Target, a DUF2141 domain-containing protein from Alteromonadales: MNKLQGLMFASMTLMATAAVADEGHELTVVVTGVSSAEGNIRAVLCQEDEQFPNVCEIRQVVPAAEGTVKIVFPDIPAGEYAFAAFHDANDDQRLNFSQNGMPAEGLIFSQDAMGRMGPPNFQDSAFELTDDQRILAAARYFE

Starting nanobody, numbered sequentially rather than by an antibody scheme: DVQLQASGGGSVQAGGSLRLSCVASQNLSIFSALGWYRQVPGSQRERVALIYLDDTLYAGSVEGRFTISRDNAKNSIYLQMNNLKPEDSAVYYCRAYDKRIYWGQGTQVTVSS

The predicted pose of the binder on its target:
């Protein structure tokens, strides 16, 4: 007489499948809608206690390409980040503005964030990095 | 290959001062950012101070007490820590950025009440 014991798989005494602390992750930002291959895409990856989007430690510069550009940030600690970039088409390393005060160059923000009276704040653009990750962000041009 | 060597940690009583040093194996001009981070057991490393080219950034908890600086001739960055508090006790790491993150070895700072 074999008694099947009821399987109490409340074995939620799981070993801590703790998030991998201190290991770096690869973040790939796929920038879409880039209008031309002129110049470079200049990007920052910021944490909340930095000065998003202007003054942040982690930066990348990649050649522009029409359509889609991938920007890779290797070895990034887990945490909360915001991404910003601009299409520096004239390659002067500065965000240029037109006569009406609007950006003259393409802007890119994570979460496709938009500001009310200027650039979005960190919270509007924020995302969590917990593993190797790919995010999309669309370039926006002002005329 | 980039190497960063931090030193200058130690034990001090509250209200005291320490100066941390970090020597880079390469010219500091290749880095777009240089900084100091700290870690207490069980927590992630947190930023303490950061130099960009023309700017500095401090954690709110250390602003006015800590000063980051650099000496390009010695390939060194420094953290002057004044008016130390017990909550400043941590392992301190220097960090440099050029296309990727480079970490130094930690140096222990212990502040006793």
């Amino acid at each position: 007489m074999n008694k099947l014991q009821g399987l109490m798989f409340a074995s939620m005494t799981l070993m801590a499948t703790a998030a991998v602390a201190d290991e770096g992750h690869e973040l790939t930002v796929v920038v879409t809608g880039v209008s031309s291959a002129e110049g470079n895409i200049r990007a920052v990856l910021c944490q909340e206690d930095e000065q998003f989007p202007n003054v942040c430690e982690i930066r990348q510069v990649v050649p522009a390409a029409e359509g889609t550009v991938k920007i890779v940030f290797p070895d990034i600690p887990a945490g909360e980040y915001a991404f910003a970039a601009f299409h520096d088409a004239n390659d002067d390393q500065r965000l240029n503005f037109s006569q009406n005060g609007m950006p003259a160059e393409g802007l890119i923000f994570s979460q496709d964030a938009m500001g009310r009276m200027g650039p979005p704040n960190f919270q509007d653009s924020a995302f969590e990095l917990t593993d190797d990750q790919r995010i999309l962000a669309a370039a926006r041009y002002f005329e | 290959d980039v190497q960063l060597q931090a030193s200058g940690g130690g034990s001090v009583q509250a209200g005291g001062s320490l100066r941390l040093s970090c020597v880079a194996s390469q010219n500091l001009s290749i880095f777009s950012a240089l900084g100091w981070y700290r870690q207490v057991p069980g927590s992630q490393r947190e930023r303490v101070a950061l130099i960009y080219l023309d700017d500095t950034l401090y954690a709110g908890s250390v602003e006015g007490r800590f000063t980051i600086s650099r000496d390009n001739a010695k390939n060194s960055i420094y953290l002057q820590m004044n008016n130390l508090k017990p909550e400043d006790s941590a392992v301190y790491y220097c960090r440099a950025y050029d296309k990727r993150i480079y970490w130094g070895q930690g140096t222990q700072v212990t502040v006793s009440s």

All structures and binding changes described here are computational predictions, not experimental observations.

## Candidate 1

Y97W and K99T, both in CDR3, greatly reduce predicted binding relative to the starting design, which serves as the reference until a candidate improves on it. Binder Tyr97 lies against target Ile58 and Arg59 and hydrogen-bonds to the Arg59 backbone, while the backbone of binder Lys99 bonds to target Gln60. The variant cannot be placed reliably on the target, and neither substitution can be blamed separately.

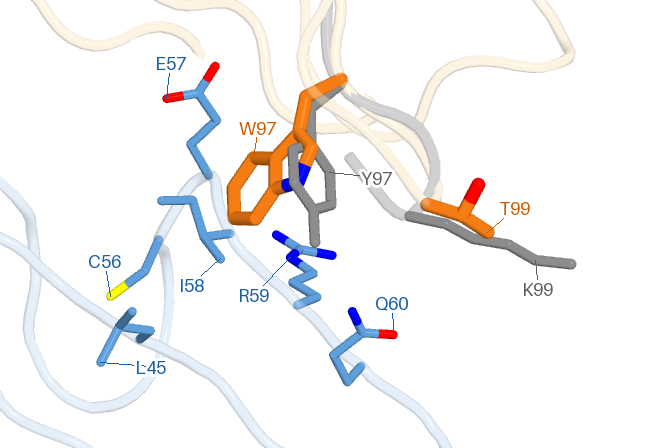
Y97W and K99T overlaid on the reference pose near target Ile58, Arg59 and Gln60, with old side chains gray, new ones orange and target residues blue. In every panel, a dashed line is a polar contact in that particular model; a bond that most other predictions lack is treated as absent in the text.

## Candidate 2

L57A in CDR2 with R95F in CDR3 is strongly disfavored by the calculation. In the reference, binder Leu57 rests on target Glu50, and binder Arg95 forms a salt bridge with target Glu57. The new contacts are uncertain, but alanine offers less packing surface and phenylalanine cannot balance a negative charge.

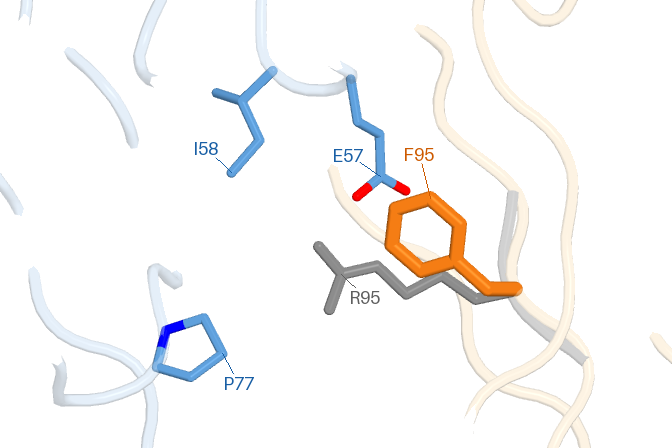
R95F overlaid on the reference pose near target Glu57, Ile58 and Pro77.

## Candidate 3

With Y97P and R100I in CDR3, predicted affinity is much lower, and no dependable complex emerges. Isoleucine cannot keep the salt bridge from binder Arg100 to target Asp75. Proline removes the aromatic ring that covers target Ile58 and Arg59, and it may also distort the loop.

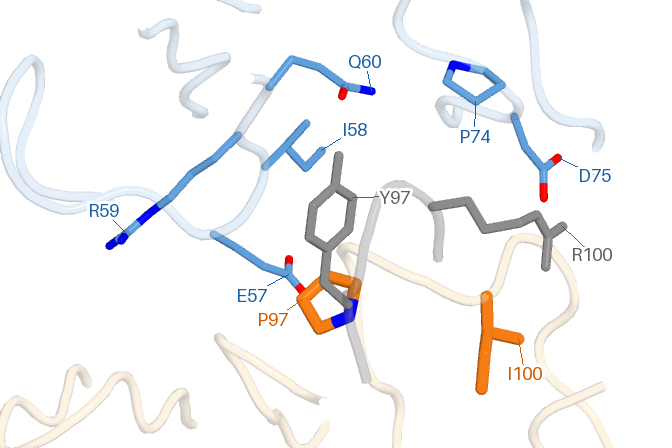
Y97P and R100I overlaid on the reference pose near target Ile58, Arg59 and Asp75.

## Candidate 4

A33P alone, in CDR1, sharply reduces predicted binding. Binder Ala33 sits against target Glu57, whereas the proline variant has no well-defined placement. In this sequence, the position may not accommodate proline's ring or its restricted backbone.

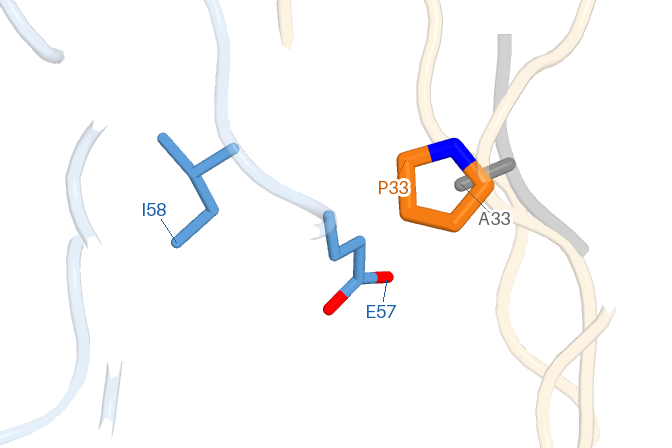
A33P overlaid on the reference pose near target Glu57 and Ile58.

## Candidate 5

The calculation strongly disfavors L50I in CDR2 combined with Y97F. Binder Leu50 contacts target Glu57, and isoleucine branches differently, while phenylalanine lacks the hydrogen-bonding hydroxyl of binder Tyr97. Either difference could matter, but the modelled complex is too uncertain to tell.

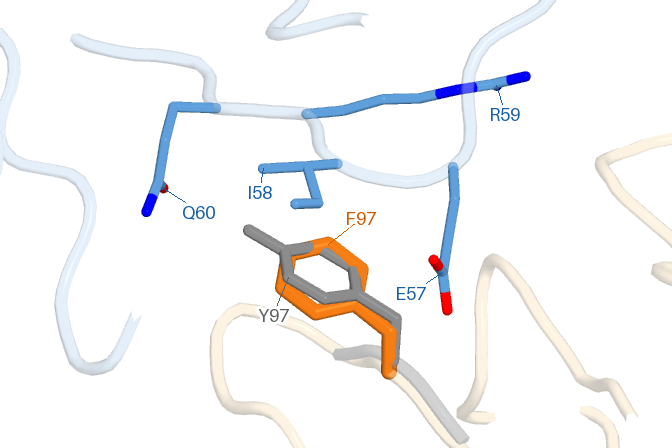
Y97F overlaid on the reference pose near target Ile58 and Arg59.

## Candidate 6

Y52R, R95K and Y97F together give far lower predicted affinity. Binder Tyr52, in CDR2, lies along target Val55, Cys56 and Glu57 and hydrogen-bonds to Glu50 and the Val55 backbone. The variant's contacts are unresolved. Arginine may replace that flat ring poorly, lysine at 95 keeps the charge but alters its geometry, and position 97 again loses its hydroxyl.

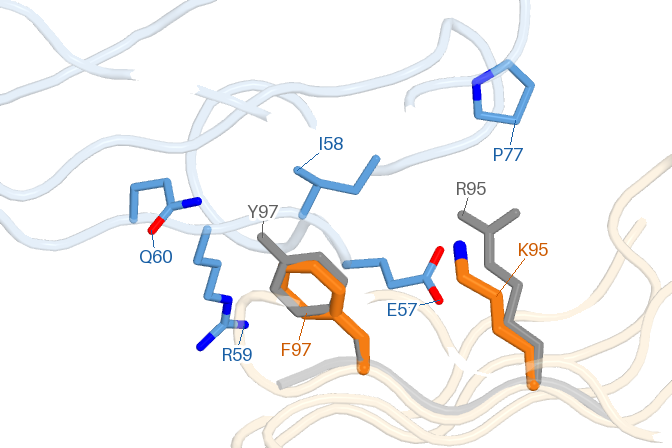
Y97F and R95K overlaid on the reference pose near target Glu57, Ile58 and Arg59.

## Candidate 7

A33S with the CDR3 substitution I101L greatly reduces predicted binding. Serine adds a polar group where binder Ala33 meets target Glu57, while binder Ile101 only grazes target Ile58, Asp75, Ile76 and Pro77. Without a trustworthy placement of the variant, the contacts do not explain so large a loss.

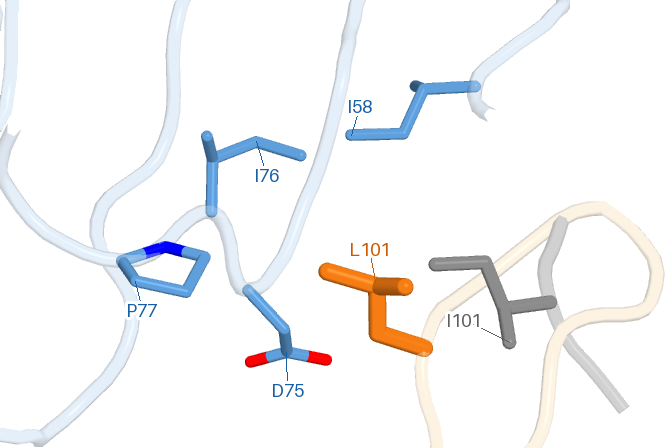
I101L near target Ile58, Asp75, Ile76 and Pro77.

## Candidate 8

L53G and L57A, both in CDR2, are disfavored by the calculation. Binder Leu53 has no persistent partner on the target, whereas binder Leu57 contacts target Glu50. Lost packing or a looser loop could be responsible, although the variant's binding geometry is uncertain.

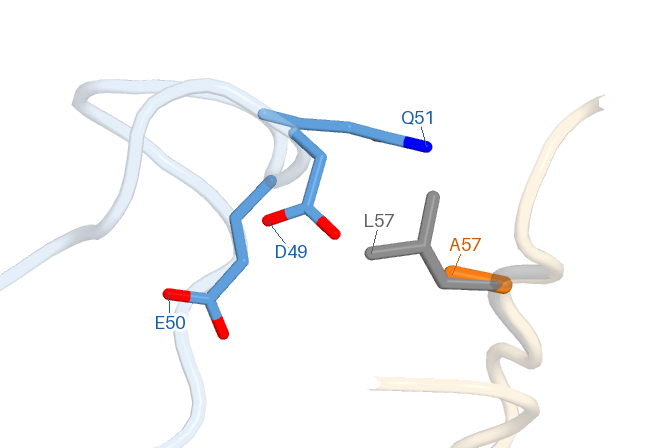
L57A overlaid on the reference pose near target Asp49, Glu50 and Gln51.

## Candidate 9

For S32N in CDR1 with Y97R and R100K, predicted affinity is much lower. Binder Ser32 only brushes target Glu57, and the new contacts cannot be assigned. Arginine at 97 would bring positive charge close to target Arg59, and lysine at 100 might pair less well with target Asp75.

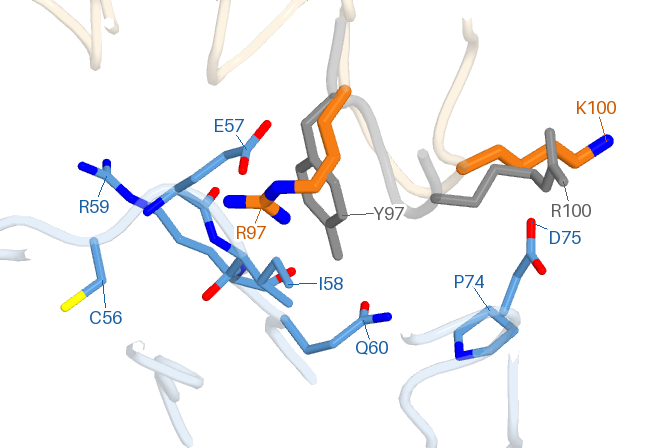
Y97R and R100K overlaid on the reference pose near target Ile58, Arg59 and Asp75.

## Candidate 10

Y52V with L57F markedly reduces predicted binding and leaves the complex poorly defined. Valine may be too short to cover target Val55 through Glu57 as binder Tyr52 does, or phenylalanine may fit poorly where binder Leu57 meets target Glu50.

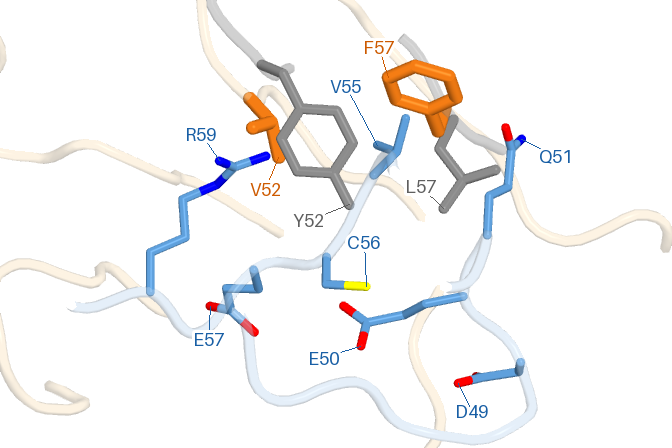
Y52V and L57F near target Glu50, Val55, Cys56 and Glu57.

## Candidate 11

Y52I with I101F improves predicted binding, and this candidate becomes the reference. Binder Ile52 keeps the packing against target Val55, Cys56 and Glu57 without tyrosine's hydrogen bonds. Binder Phe101 settles against target Glu57 and Ile58, where isoleucine made only marginal contact with the target.

Elsewhere, binder Asp55 gains contact with target Val55, and binder Arg100 loses its salt bridge to target Asp75. Added packing appears to outweigh the lost polar interactions, though neither substitution is tested alone.

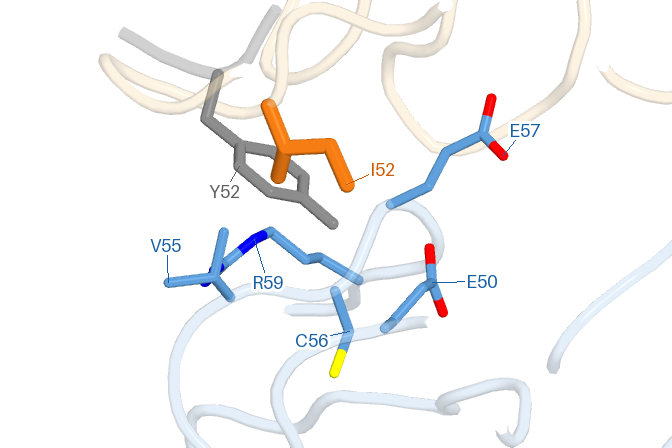
Y52I near target Glu50, Val55, Cys56 and Glu57.

## Candidate 12

Y97W alone gives higher predicted affinity and is carried forward. In the reference, binder Tyr97 lies against target Glu57, Ile58 and Arg59. Tryptophan keeps the hydrogen bond to the Arg59 backbone and packs against target Ile58 and Ile76, while binder Leu57 gains contact with target Glu50 and Gln51.

The larger ring probably suits the hydrophobic isoleucines while still supplying a hydrogen-bond donor. The loss in candidate 1 may therefore reflect K99T or the different surrounding sequence.

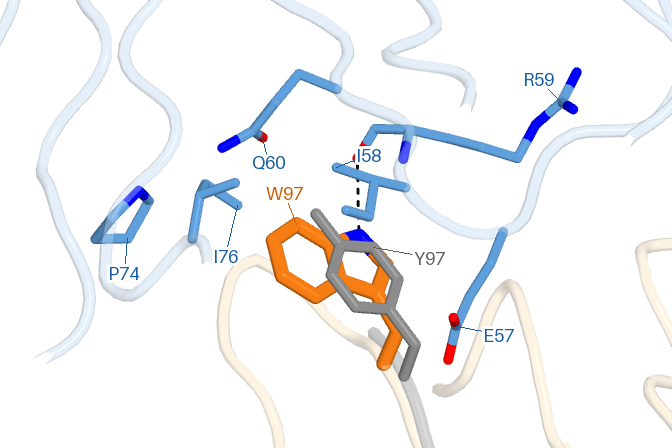
Y97W near target Ile58, Arg59 and Ile76.

## Candidate 13

L57E reduces predicted binding. Binder Leu57 fits against target Glu50, Gln51 and Val55, but glutamate scarcely reaches them, and binder Arg47 also loses its packing against Glu50. Repulsion from the acidic target residues Asp49 and Glu50 is a likely contributor.

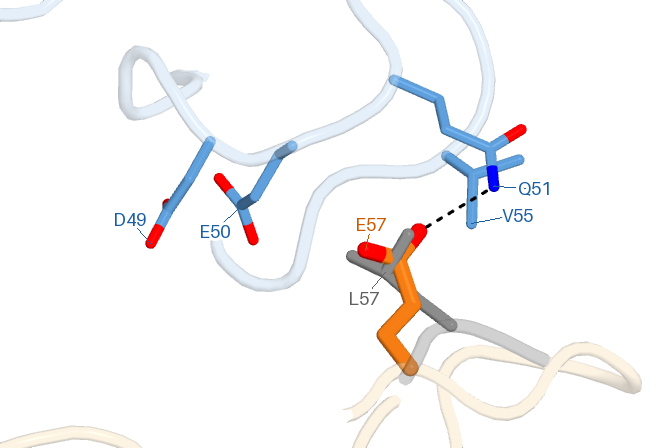
L57E near target Asp49, Glu50, Gln51 and Val55.

## Candidate 14

A33P and L34V in CDR1, together with K99T, are strongly disfavored by the calculation. In the reference, binder Ala33 contacts target Glu57, binder Leu34 has no stable target contact, and binder Lys99 now only skims target Gln60 and Pro74. The variant has no reliable bound arrangement, so the cause remains open.

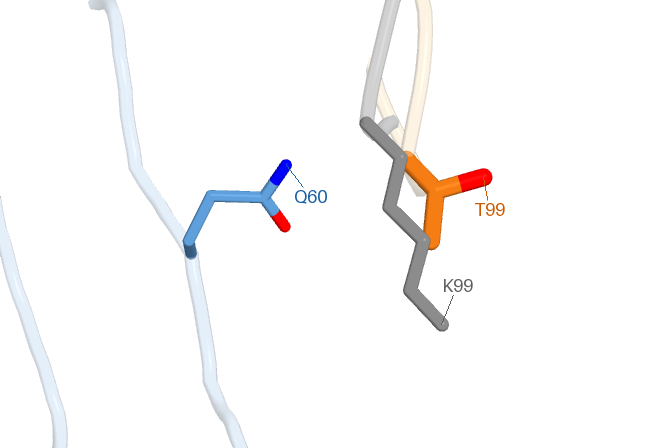
K99T near target Gln60.

## Candidate 15

A33P, L53G and K99Q are favored by the calculation, and all three enter the reference. Binder Pro33 retains alanine's contact with target Glu57 and extends to Arg59. The backbone of binder Gln99 hydrogen-bonds to target Gln60, which lysine only skimmed, and glycine at 53 gives up leucine's faint contact with target Arg59. Binder Arg47 gains a salt bridge to target Glu57 as binder Ile52 stops packing against that residue.

A33P was disfavored alone in the starting design, so its effect appears to depend on context. A flexible glycine in the neighboring loop might help accommodate it, but no candidate isolates that effect.

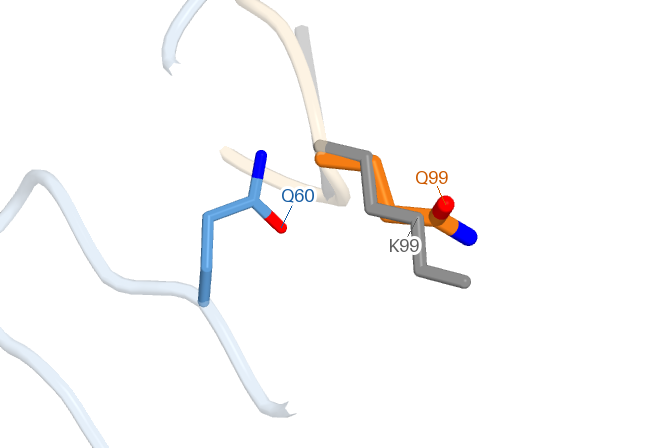
K99Q near target Gln60.

## Candidate 16

With L34V and Q99T, predicted affinity is far lower. Binder position 34 has no lasting target contact before or after, and Thr99 keeps the backbone hydrogen bond to target Gln60. Binder Ile52 loses its packing against target Arg59, which hardly explains the size of the drop. Both new side chains branch close to the backbone and might alter loop shape.

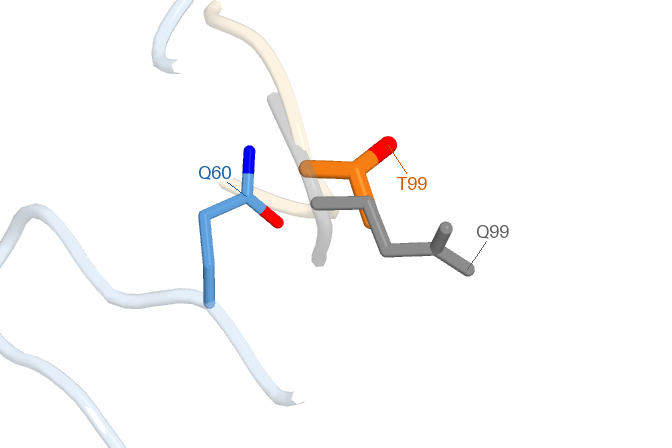
Q99T near target Gln60.

## Candidate 17

S32T in CDR1 and D98L in CDR3 improve predicted binding, and both are kept. Neither position engages the target consistently before or after, so the contacts do not explain the gain. An indirect effect on loop conformation is possible.

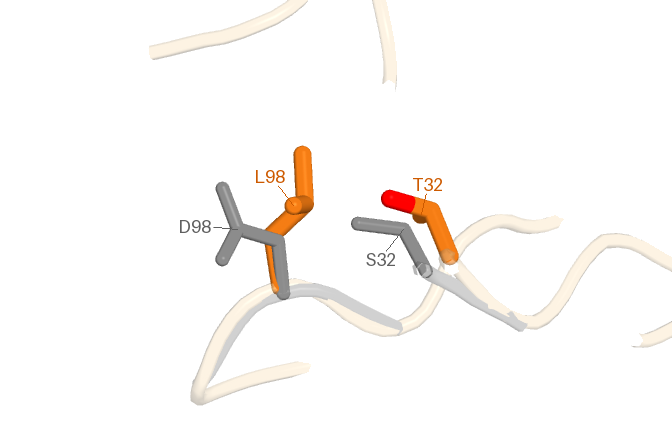
S32T and D98L, with no target residue close enough to be drawn.

## The final design and what the predictions favor

Candidate 17 is the best design overall, with a confidently modelled interface and much higher predicted affinity than the start. It carries S32T, A33P, Y52I, L53G, Y97W, D98L, K99Q and I101F.

Final sequence: DVQLQASGGGSVQAGGSLRLSCVASQNLSIFTPLGWYRQVPGSQRERVALIIGDDTLYAGSVEGRFTISRDNAKNSIYLQMNNLKPEDSAVYYCRAWLQRFYWGQGTQVTVSS

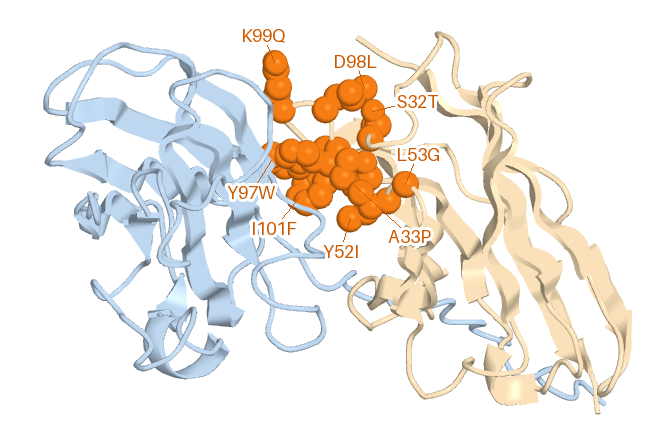
The final complex, with the target pale blue, the binder pale orange and side chains that differ from the start shown as orange spheres.

The predictions favor a binder that surrounds target Glu57 with positive charge and close packing. Binder Arg47 and Arg95 form salt bridges to it, Tyr37 adds a hydrogen bond, and Pro33, Leu50 and Phe101 lie against it. Arg47, a framework residue, also pairs with target Asp49 and Glu50, while binder Gln44 contacts target Val20 and Asp22.

Around this charged center, hydrophobic side chains are favored. The clearest cases are tryptophan at binder position 97, which covers target Ile58 and Ile76 while bonding to the Arg59 backbone, and leucine at binder position 57, against target Glu50, Gln51 and Val55. Binder Ile52 meets target Cys56 and Arg59. Polar binder residues complete the site, with Asp55 against target Val55 and the Gln99 backbone bonded to target Gln60.

The calculation disfavors negative charge at binder position 57. Combined substitutions also argue, less directly, against replacing binder Arg95, against phenylalanine, proline or arginine at 97, and against valine at 34 or threonine at 99. Proline at binder position 33 is favored only alongside other substitutions and should not be expected to help alone.